The target is a bacterial acyl carrier protein.

Target sequence: MTFKYIIYIVEGNFINNEHRVMDKLITKYNLIFEEIFKIKVTDENKSRLVYKKYSQWDSLAQMTLIQSIEETFRIMIPFDEMMCIDSYEHGLDYLTDKLK

Starting minibinder sequence: EEEEEEEEDEELYNFLRRYAFLVRLDAVEKGIDNDEELLKEAKKQLKKHGVPDDEIQMILDIIQDMFDNDPEFQKMLAEFIERRRRRQ

Structure prediction before any mutation:
Amino acid sequence: MTFKYIIYIVEGNFINNEHRVMDKLITKYNLIFEEIFKIKVTDENKSRLVYKKYSQWDSLAQMTLIQSIEETFRIMIPFDEMMCIDSYEHGLDYLTDKLK
Amino acid sequence: EEEEEEEEDEELYNFLRRYAFLVRLDAVEKGIDNDEELLKEAKKQLKKHGVPDDEIQMILDIIQDMFDNDPEFQKMLAEFIERRRRRQ
Repeated sequence: MTFKYIIYIVEGNFINNEHRVMDKLITKYNLIFEEIFKIKVTDENKSRLVYKKYSQWDSLAQMTLIQSIEETFRIMIPFDEMMCIDSYEHGLDYLTDKLK
Repeated sequence: EEEEEEEEDEELYNFLRRYAFLVRLDAVEKGIDNDEELLKEAKKQLKKHGVPDDEIQMILDIIQDMFDNDPEFQKMLAEFIERRRRRQ
């Protein structure tokens, strides 16, 4: 019984820690969009955050966004991958894969 | 002091290469192959983001020079556009 209880506590802590790490990543990612576009990222507006379709997201804003992502997450985004970040959702997918 | 100034210039140049790449890519997707029209859009964006007029002209001159005189940039752009056209 004692070993099962300890294992259960450790597994519960591990699961919670993974959620906190993912929450921190999404929080940092959202802050980049919120600083650049002067908005609050919500579940309702994420689908509208698309390069060149969202009025504030022009080519210069794209460069600022990419640079902020590189600095925040300490990664390097090659020229031919810059357009993988063409929406909020695609950029998050790209970032998640890059940080694996 | 001189080494620090060169590093800042190199960082600005690298930022502008990436920006010029995006601006050219967008123009190609719209069927725009005229540098003058492309640079008008870049100028509009720079003004919208609050860049002073004298700095805007310097930036546009650097971007034009990249289009004309940077063969590595030209090669990279051409290869990317070709791959994207084939995939889409």

Every structure and every verdict on binding here comes from computation, with no experiment behind it.

The first mutant combines L22Y and K48E. L22, in binder helix 1, rests against target Q62, M63, M82 and M83, while K48, in helix 2, hydrogen bonds to the backbone of target S55. From what the model says, the pair likely diminishes binding, so the starting sequence remains the working design. Y22 keeps the leucine's partners, reaches target Y51 and hydrogen bonds to Q62, but E48 gives up the backbone bond and sits near target D58. Repulsion between these two acids may contribute, as may the tyrosine's bulk.

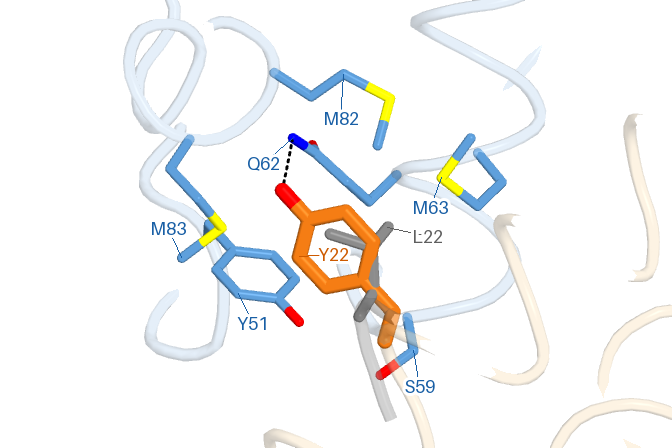
L22Y beside target Y51, Q62, M63, M82 and M83, with the old side chain gray, the new one orange and target residues blue. Throughout, dashed lines are the polar contacts of just the one model drawn; some don't hold up in repeat predictions, and the text doesn't count them.

Next come Y19L and R24K, both in helix 1. Y19 lies across target S59, L60 and M63, and R24 has no regular partner on the target. Grafting these changes onto the working design is predicted to loosen its grip greatly. The model cannot place the mutant with confidence, so there are no new contacts to read. Losing the broad aromatic ring is a plausible cause, though R24K may share the blame.

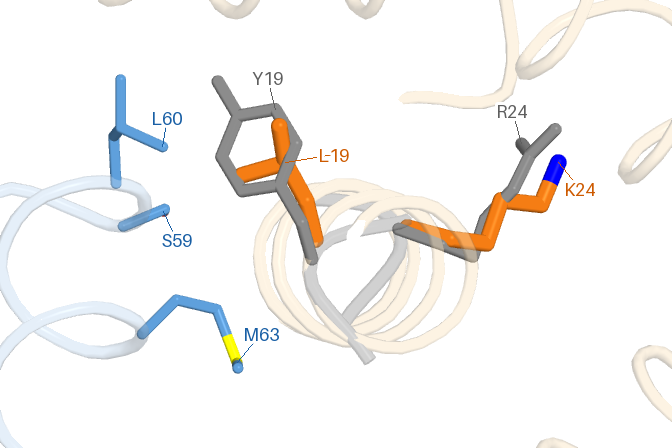
Y19L and R24K laid onto the earlier design's pose, with target S59, L60 and M63.

L22A, K48N and H49W alter the leucine, the lysine that bonds to target S55, and a helix 2 histidine that hydrogen bonds to target D58 and touches L60 and A61. For this mutant, predicted binding is lower. The binder docks differently, with A22 against target F14, W49 against V10, N13 and F14, and N48 free. Shrinking a hydrophobic anchor while removing two hydrogen bonding groups probably leaves too little to hold the original arrangement.

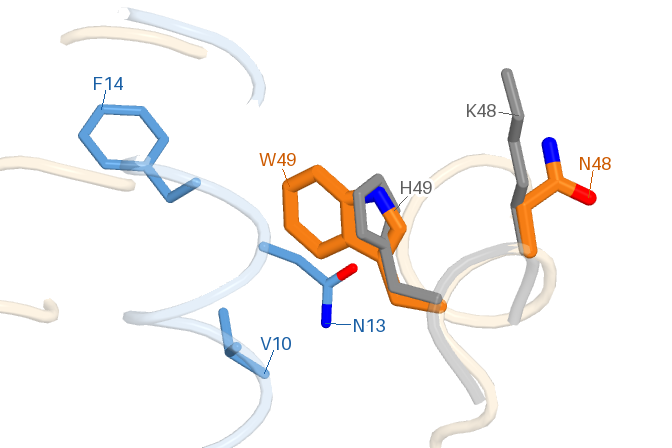
H49W and K48N near target V10, N13 and F14, with the old binder laid onto the new pose.

D26T is tried with M76L. D26, in helix 1, hydrogen bonds to target Y51 and S59 and forms a salt bridge with K52. M76, in helix 4, leans on target F79. The mutant behaves in the model as a compromised binder. L76 still meets F79, whereas T26 manages only a hydrogen bond to K52. The likelier cost is at position 26, since a neutral hydroxyl cannot do all the jobs of a carboxylate.

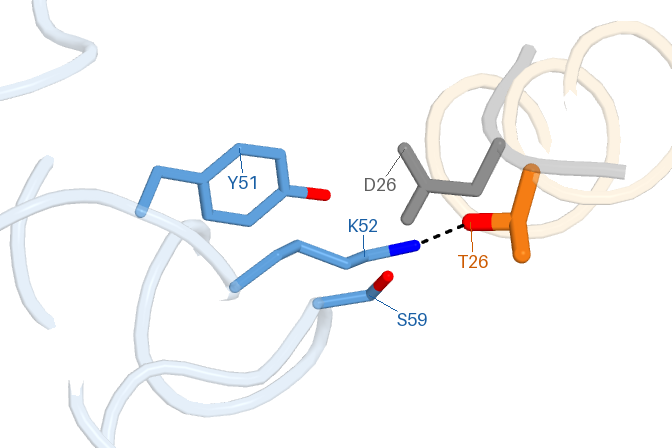
D26T with target Y51, K52 and S59.

L22E is paired with Q45H. L22 sits among the target's methionines, and Q45, in helix 2, lies against target D58 and hydrogen bonds to the backbone of L60. By the model's reckoning, this is a far weaker binder than the working design. No reliable docking emerges. Burying a charge among methionines should be expensive, because it must shed water with no opposite charge to meet, although the histidine's share is unknown.

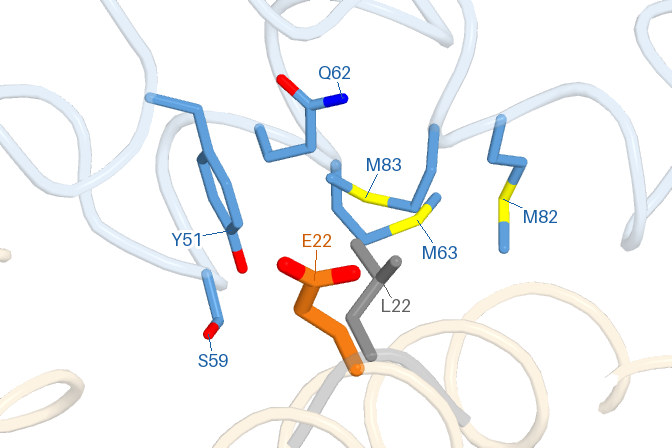
L22E laid onto the earlier design's pose, among target Y51, Q62, M63, M82 and M83.

The next mutant carries E5S, Y19F and M76K. E5 has no target partner, Y19 covers target S59, L60 and M63, and M76 touches F79. The model suggests that the combination diminishes binding. S5 stays free and K76 still reaches F79, but F19 misses M63, and binder F80 leaves target D80. Slightly poorer packing may be responsible, though the contacts do not single out one change.

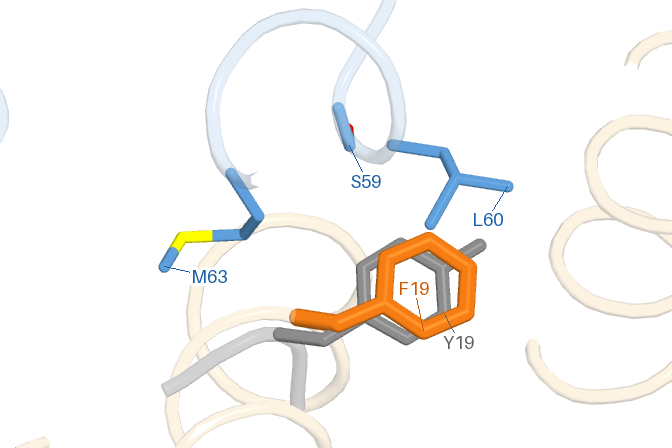
Y19F with target S59, L60 and M63.

E1S, E4L and L38V fall at the binder's N terminus, in helix 1 and in helix 2, respectively. None of the old residues engages the target. Adding these changes improves the predicted grip, and the mutant becomes the working design. The new residues make no lasting contact either, so the interface does not explain the gain. An effect on the binder's own fold or overall charge is possible.

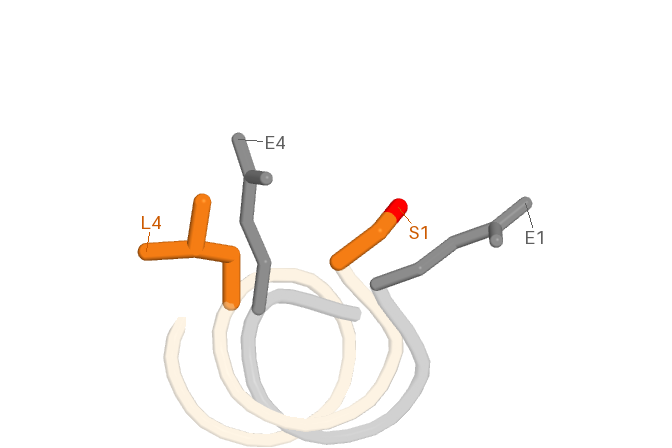
E1S and E4L, with the old binder laid onto the new pose and no target residue close enough to draw.

R17D and R18T replace neighboring arginines in helix 1. In the working design, R17 touches target F79, while R18 stretches along M63, F79 and M82 and forms a salt bridge with E70. Predicted binding is far lower for this mutant, and the model finds no convincing placement. Arginine offers a long, greasy stem with a positive tip, which suits a hydrophobic patch bordered by an acid. Neither short replacement can supply that combination.

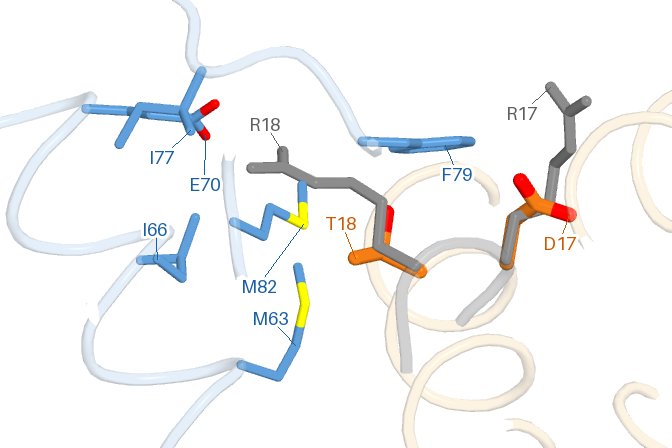
R18T and R17D with target M63, I66, E70, I77, F79 and M82.

Y19L returns, now with R83A. The tyrosine spans target S59, L60 and M63, and R83, in helix 4, forms a salt bridge with target D80. In the model, the mutant behaves as a severely compromised binder. A83 loses the bridge, while L19 keeps all three neighbors. Both mutants containing Y19L fare very badly, which hints that leucine can reach the same residues without covering them as well, but neither tests it alone.

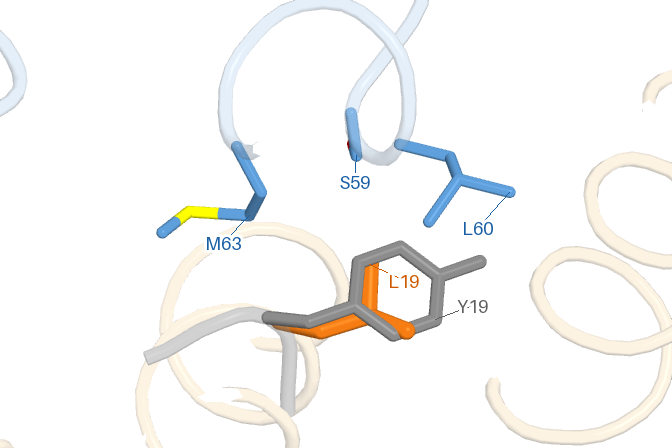
Y19L against target S59, L60 and M63.

F15I, F21M and Q45S are tested together. In helix 1, F15 contacts target L60, M63 and Q67, and F21 contacts F79 and M82. Q45 holds the backbone of target L60. The model rates this a much weaker binder than the working design. M21 preserves its contacts, but I15 retains only M63, and S45 trades the backbone bond for one to D58. Binder R18 and L22 also lose a methionine contact apiece, suggesting that the smaller side chains loosen the hydrophobic center.

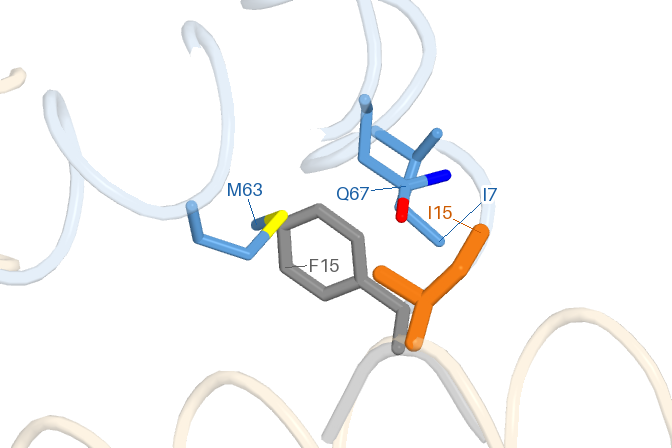
F15I near target I7, M63 and Q67, with the old binder laid onto the new pose.

Another mutant joins Y19F, Q45E and F80A. Y19 lies over target S59, L60 and M63, Q45 sits by D58 and L60, and F80, in helix 4, rests on D80 and M83. From what the model says, these changes likely diminish binding sharply. F19 keeps all three partners this time, and A80 touches nothing. E45 gains a salt bridge with target K52 and hydrogen bonds to S59, but places its charge beside D58. That repulsion, the missing ring at 80 or the missing hydroxyl at 19 may outweigh the added bonds.

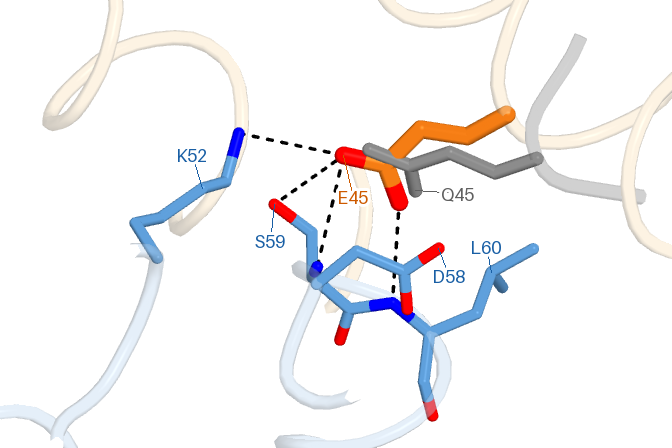
Q45E with target K52, D58, S59 and L60.

L22V and D26L change two residues a helical turn apart, one nestled among the target's methionines and the other bonded to Y51, K52 and S59. Putting them into the working design greatly loosens its modelled grip. The binder shifts, V22 reaches only target S59 and M63, and L26 merely grazes K52. Valine is probably too short to reach M82 and M83, and leucine has no way to replace the aspartate's polar bonds.

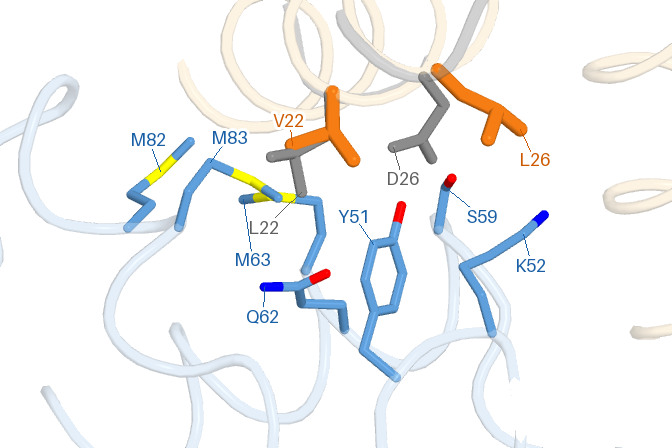
L22V and D26L with target Y51, K52, S59, Q62, M63, M82 and M83, the old binder laid onto the new pose.

Y19M and D26E act on two binder residues that share target S59, the tyrosine through packing and the aspartate through a hydrogen bond. For this pair, computed binding is far lower. The docking is too uncertain to interpret. Glutamate preserves the charge, so its extra length may spoil the bonding geometry, or the flexible methionine may be a poor substitute for a ring.

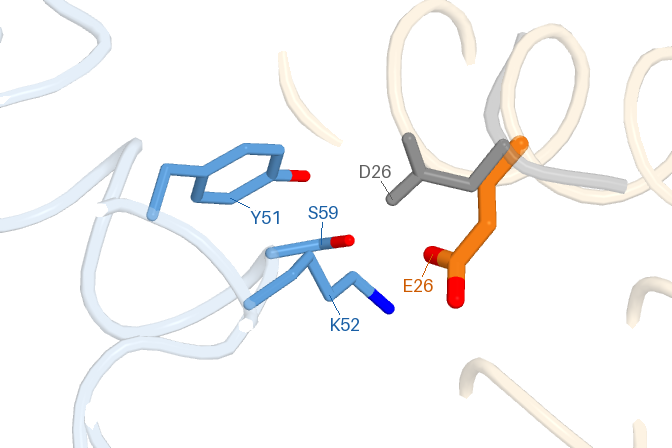
D26E laid onto the earlier design's pose, with target Y51, K52 and S59.

R18I, D26L and Q45K each replace a polar contact: R18 pairs with target E70, D26 with K52, and Q45 with the L60 backbone. The mutant is predicted to be a badly compromised binder, with no trustworthy position on the target. Removing both of these salt bridges probably costs more than a lysine near target D58 could repay.

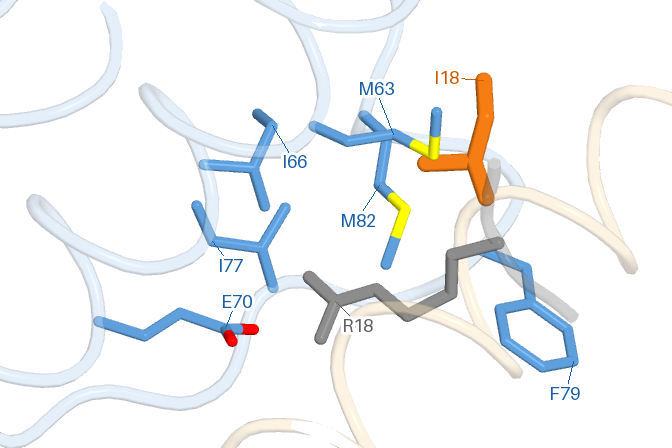
R18I with target M63, I66, E70, I77, F79 and M82.

F15I appears again, with Q45M and F80Q. The old residues meet target L60, M63 and Q67 through F15, D58 and L60 through Q45, and D80 and M83 through F80. By the model's reckoning, the mutant is a weaker binder than the working design. I15 again keeps only M63, M45 lies against D58 and S59 without the backbone bond, and Q80 just brushes D80. Fresh contacts, including binder L12 with target F3, do not appear to compensate. The repeated pattern at 15 suggests that isoleucine lacks the reach of phenylalanine.

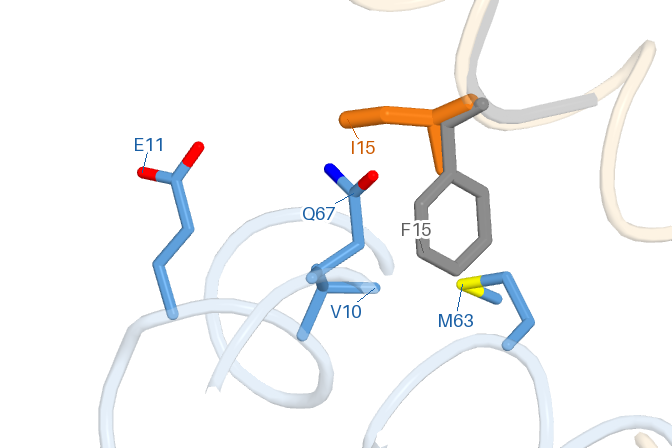
F15I near target V10, E11, M63 and Q67, with the old binder laid onto the new pose.

V51Y, in a binder loop, comes with F67L, in helix 3. Neither old residue has a consistent target contact. The model indicates that the pair enhances binding, and both changes are carried forward. The binder's new Y51 reaches target I6, and binder E8 meets target K4, while L67 stays clear of the target. The larger ring may extend the interface at its edge, although F67L could also help from within the fold.

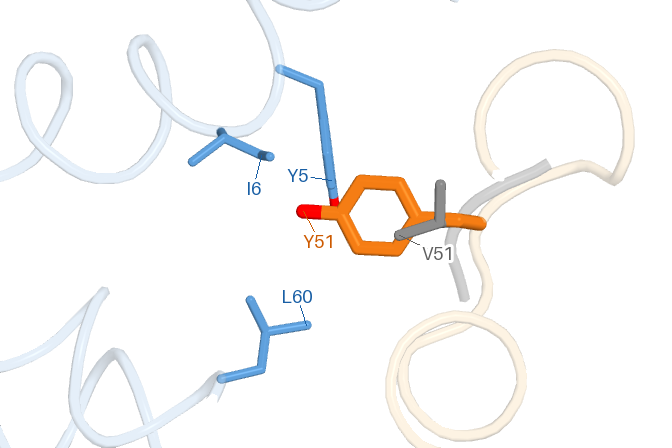
Binder change V51Y near target Y5, I6 and L60, with the old binder laid onto the new pose.

L25V, E37A and M66T lie in helices 1, 2 and 3, at positions with no steady hold on the target. Grafting them onto the working design improves its predicted grip, so all three are kept. Their replacements do not engage the target either, and the contacts offer no explanation.

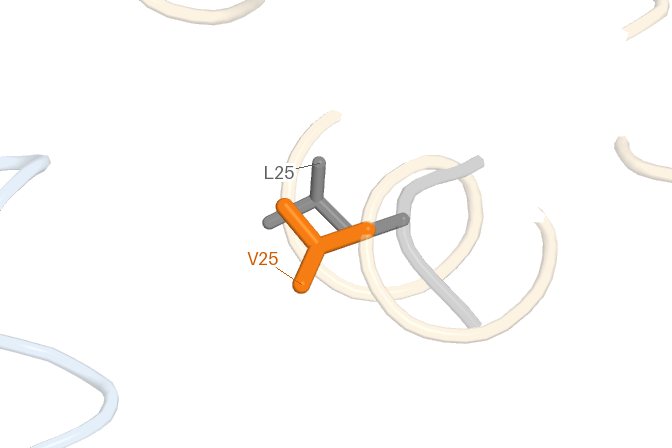
L25V, with no target residue near enough to draw.

N34D, in a loop, and Q57E, in helix 3, turn two amides without target partners into acids. Predicted binding holds about steady, and the working design stays as it is. Neither acid contacts the target, which may be why the extra charge is tolerated. A salt bridge between binder R83 and target D80 reappears without an evident benefit.

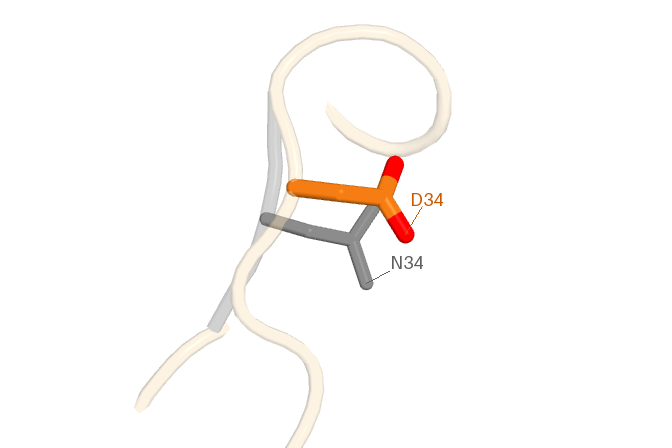
N34D, with no target residue within drawing range.

N14D is combined with M76Q. N14, in helix 1, has no regular target contact, and M76 leans on target F79. This mutant behaves in the model as an improved binder and becomes the working design. D14 remains free, and Q76 still touches F79, as leucine and lysine do at this position. With the contacts essentially the same, the gain cannot be assigned to either change.

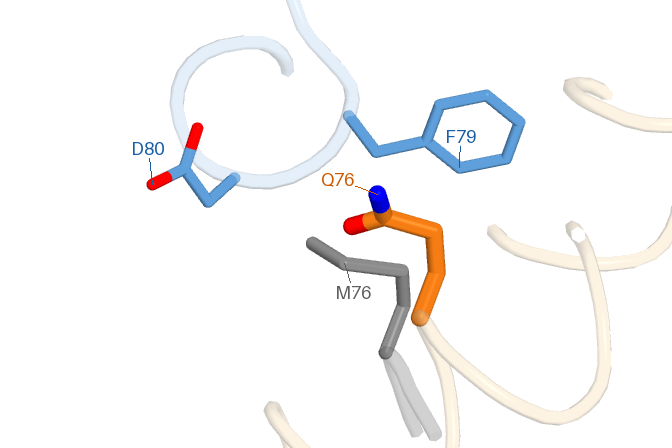
M76Q beside target F79 and D80.

That mutant is the best design overall, with a confidently modelled interface and predicted binding far better than at the start. It carries E1S, E4L, N14D, L25V, E37A, L38V, V51Y, M66T, F67L and M76Q.

Final sequence: SEELEEEEDEELYDFLRRYAFLVRVDAVEKGIDNDEAVLKEAKKQLKKHGYPDDEIQMILDIIQDTLDNDPEFQKQLAEFIERRRRRQ

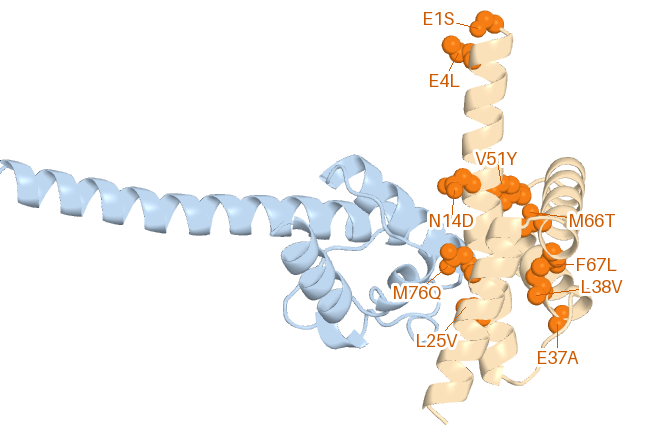
The whole final complex, with the target pale blue, the binder pale orange and side chains that differ from the start as orange spheres.

The predictions favor a binder whose first helix covers target L60, M63, F79, M82 and M83. That means aromatic rings at binder positions 15, 19 and 21, a leucine at 22, and arginines at 17 and 18, the latter reaching target E70. Along the polar edge, they favor aspartate at 26 for target Y51, K52 and S59, glutamine at 45 and lysine at 48 for the target's backbone, and histidine at 49 for D58. Position 76 meets F79 with several kinds of side chain. The contacts of binder F80, R83 and Y51 are not steady features of the final model, so they look secondary.

The predictions argue against shrinking the central hydrophobic residues, burying a charge at 22, putting acids at 45 or 48 beside target D58, and replacing D26 or R18. Since every mutant combines changes, these preferences are inferences. The predicted gains all come from leaving the central contacts intact and altering residues at the rim of the interface or away from it.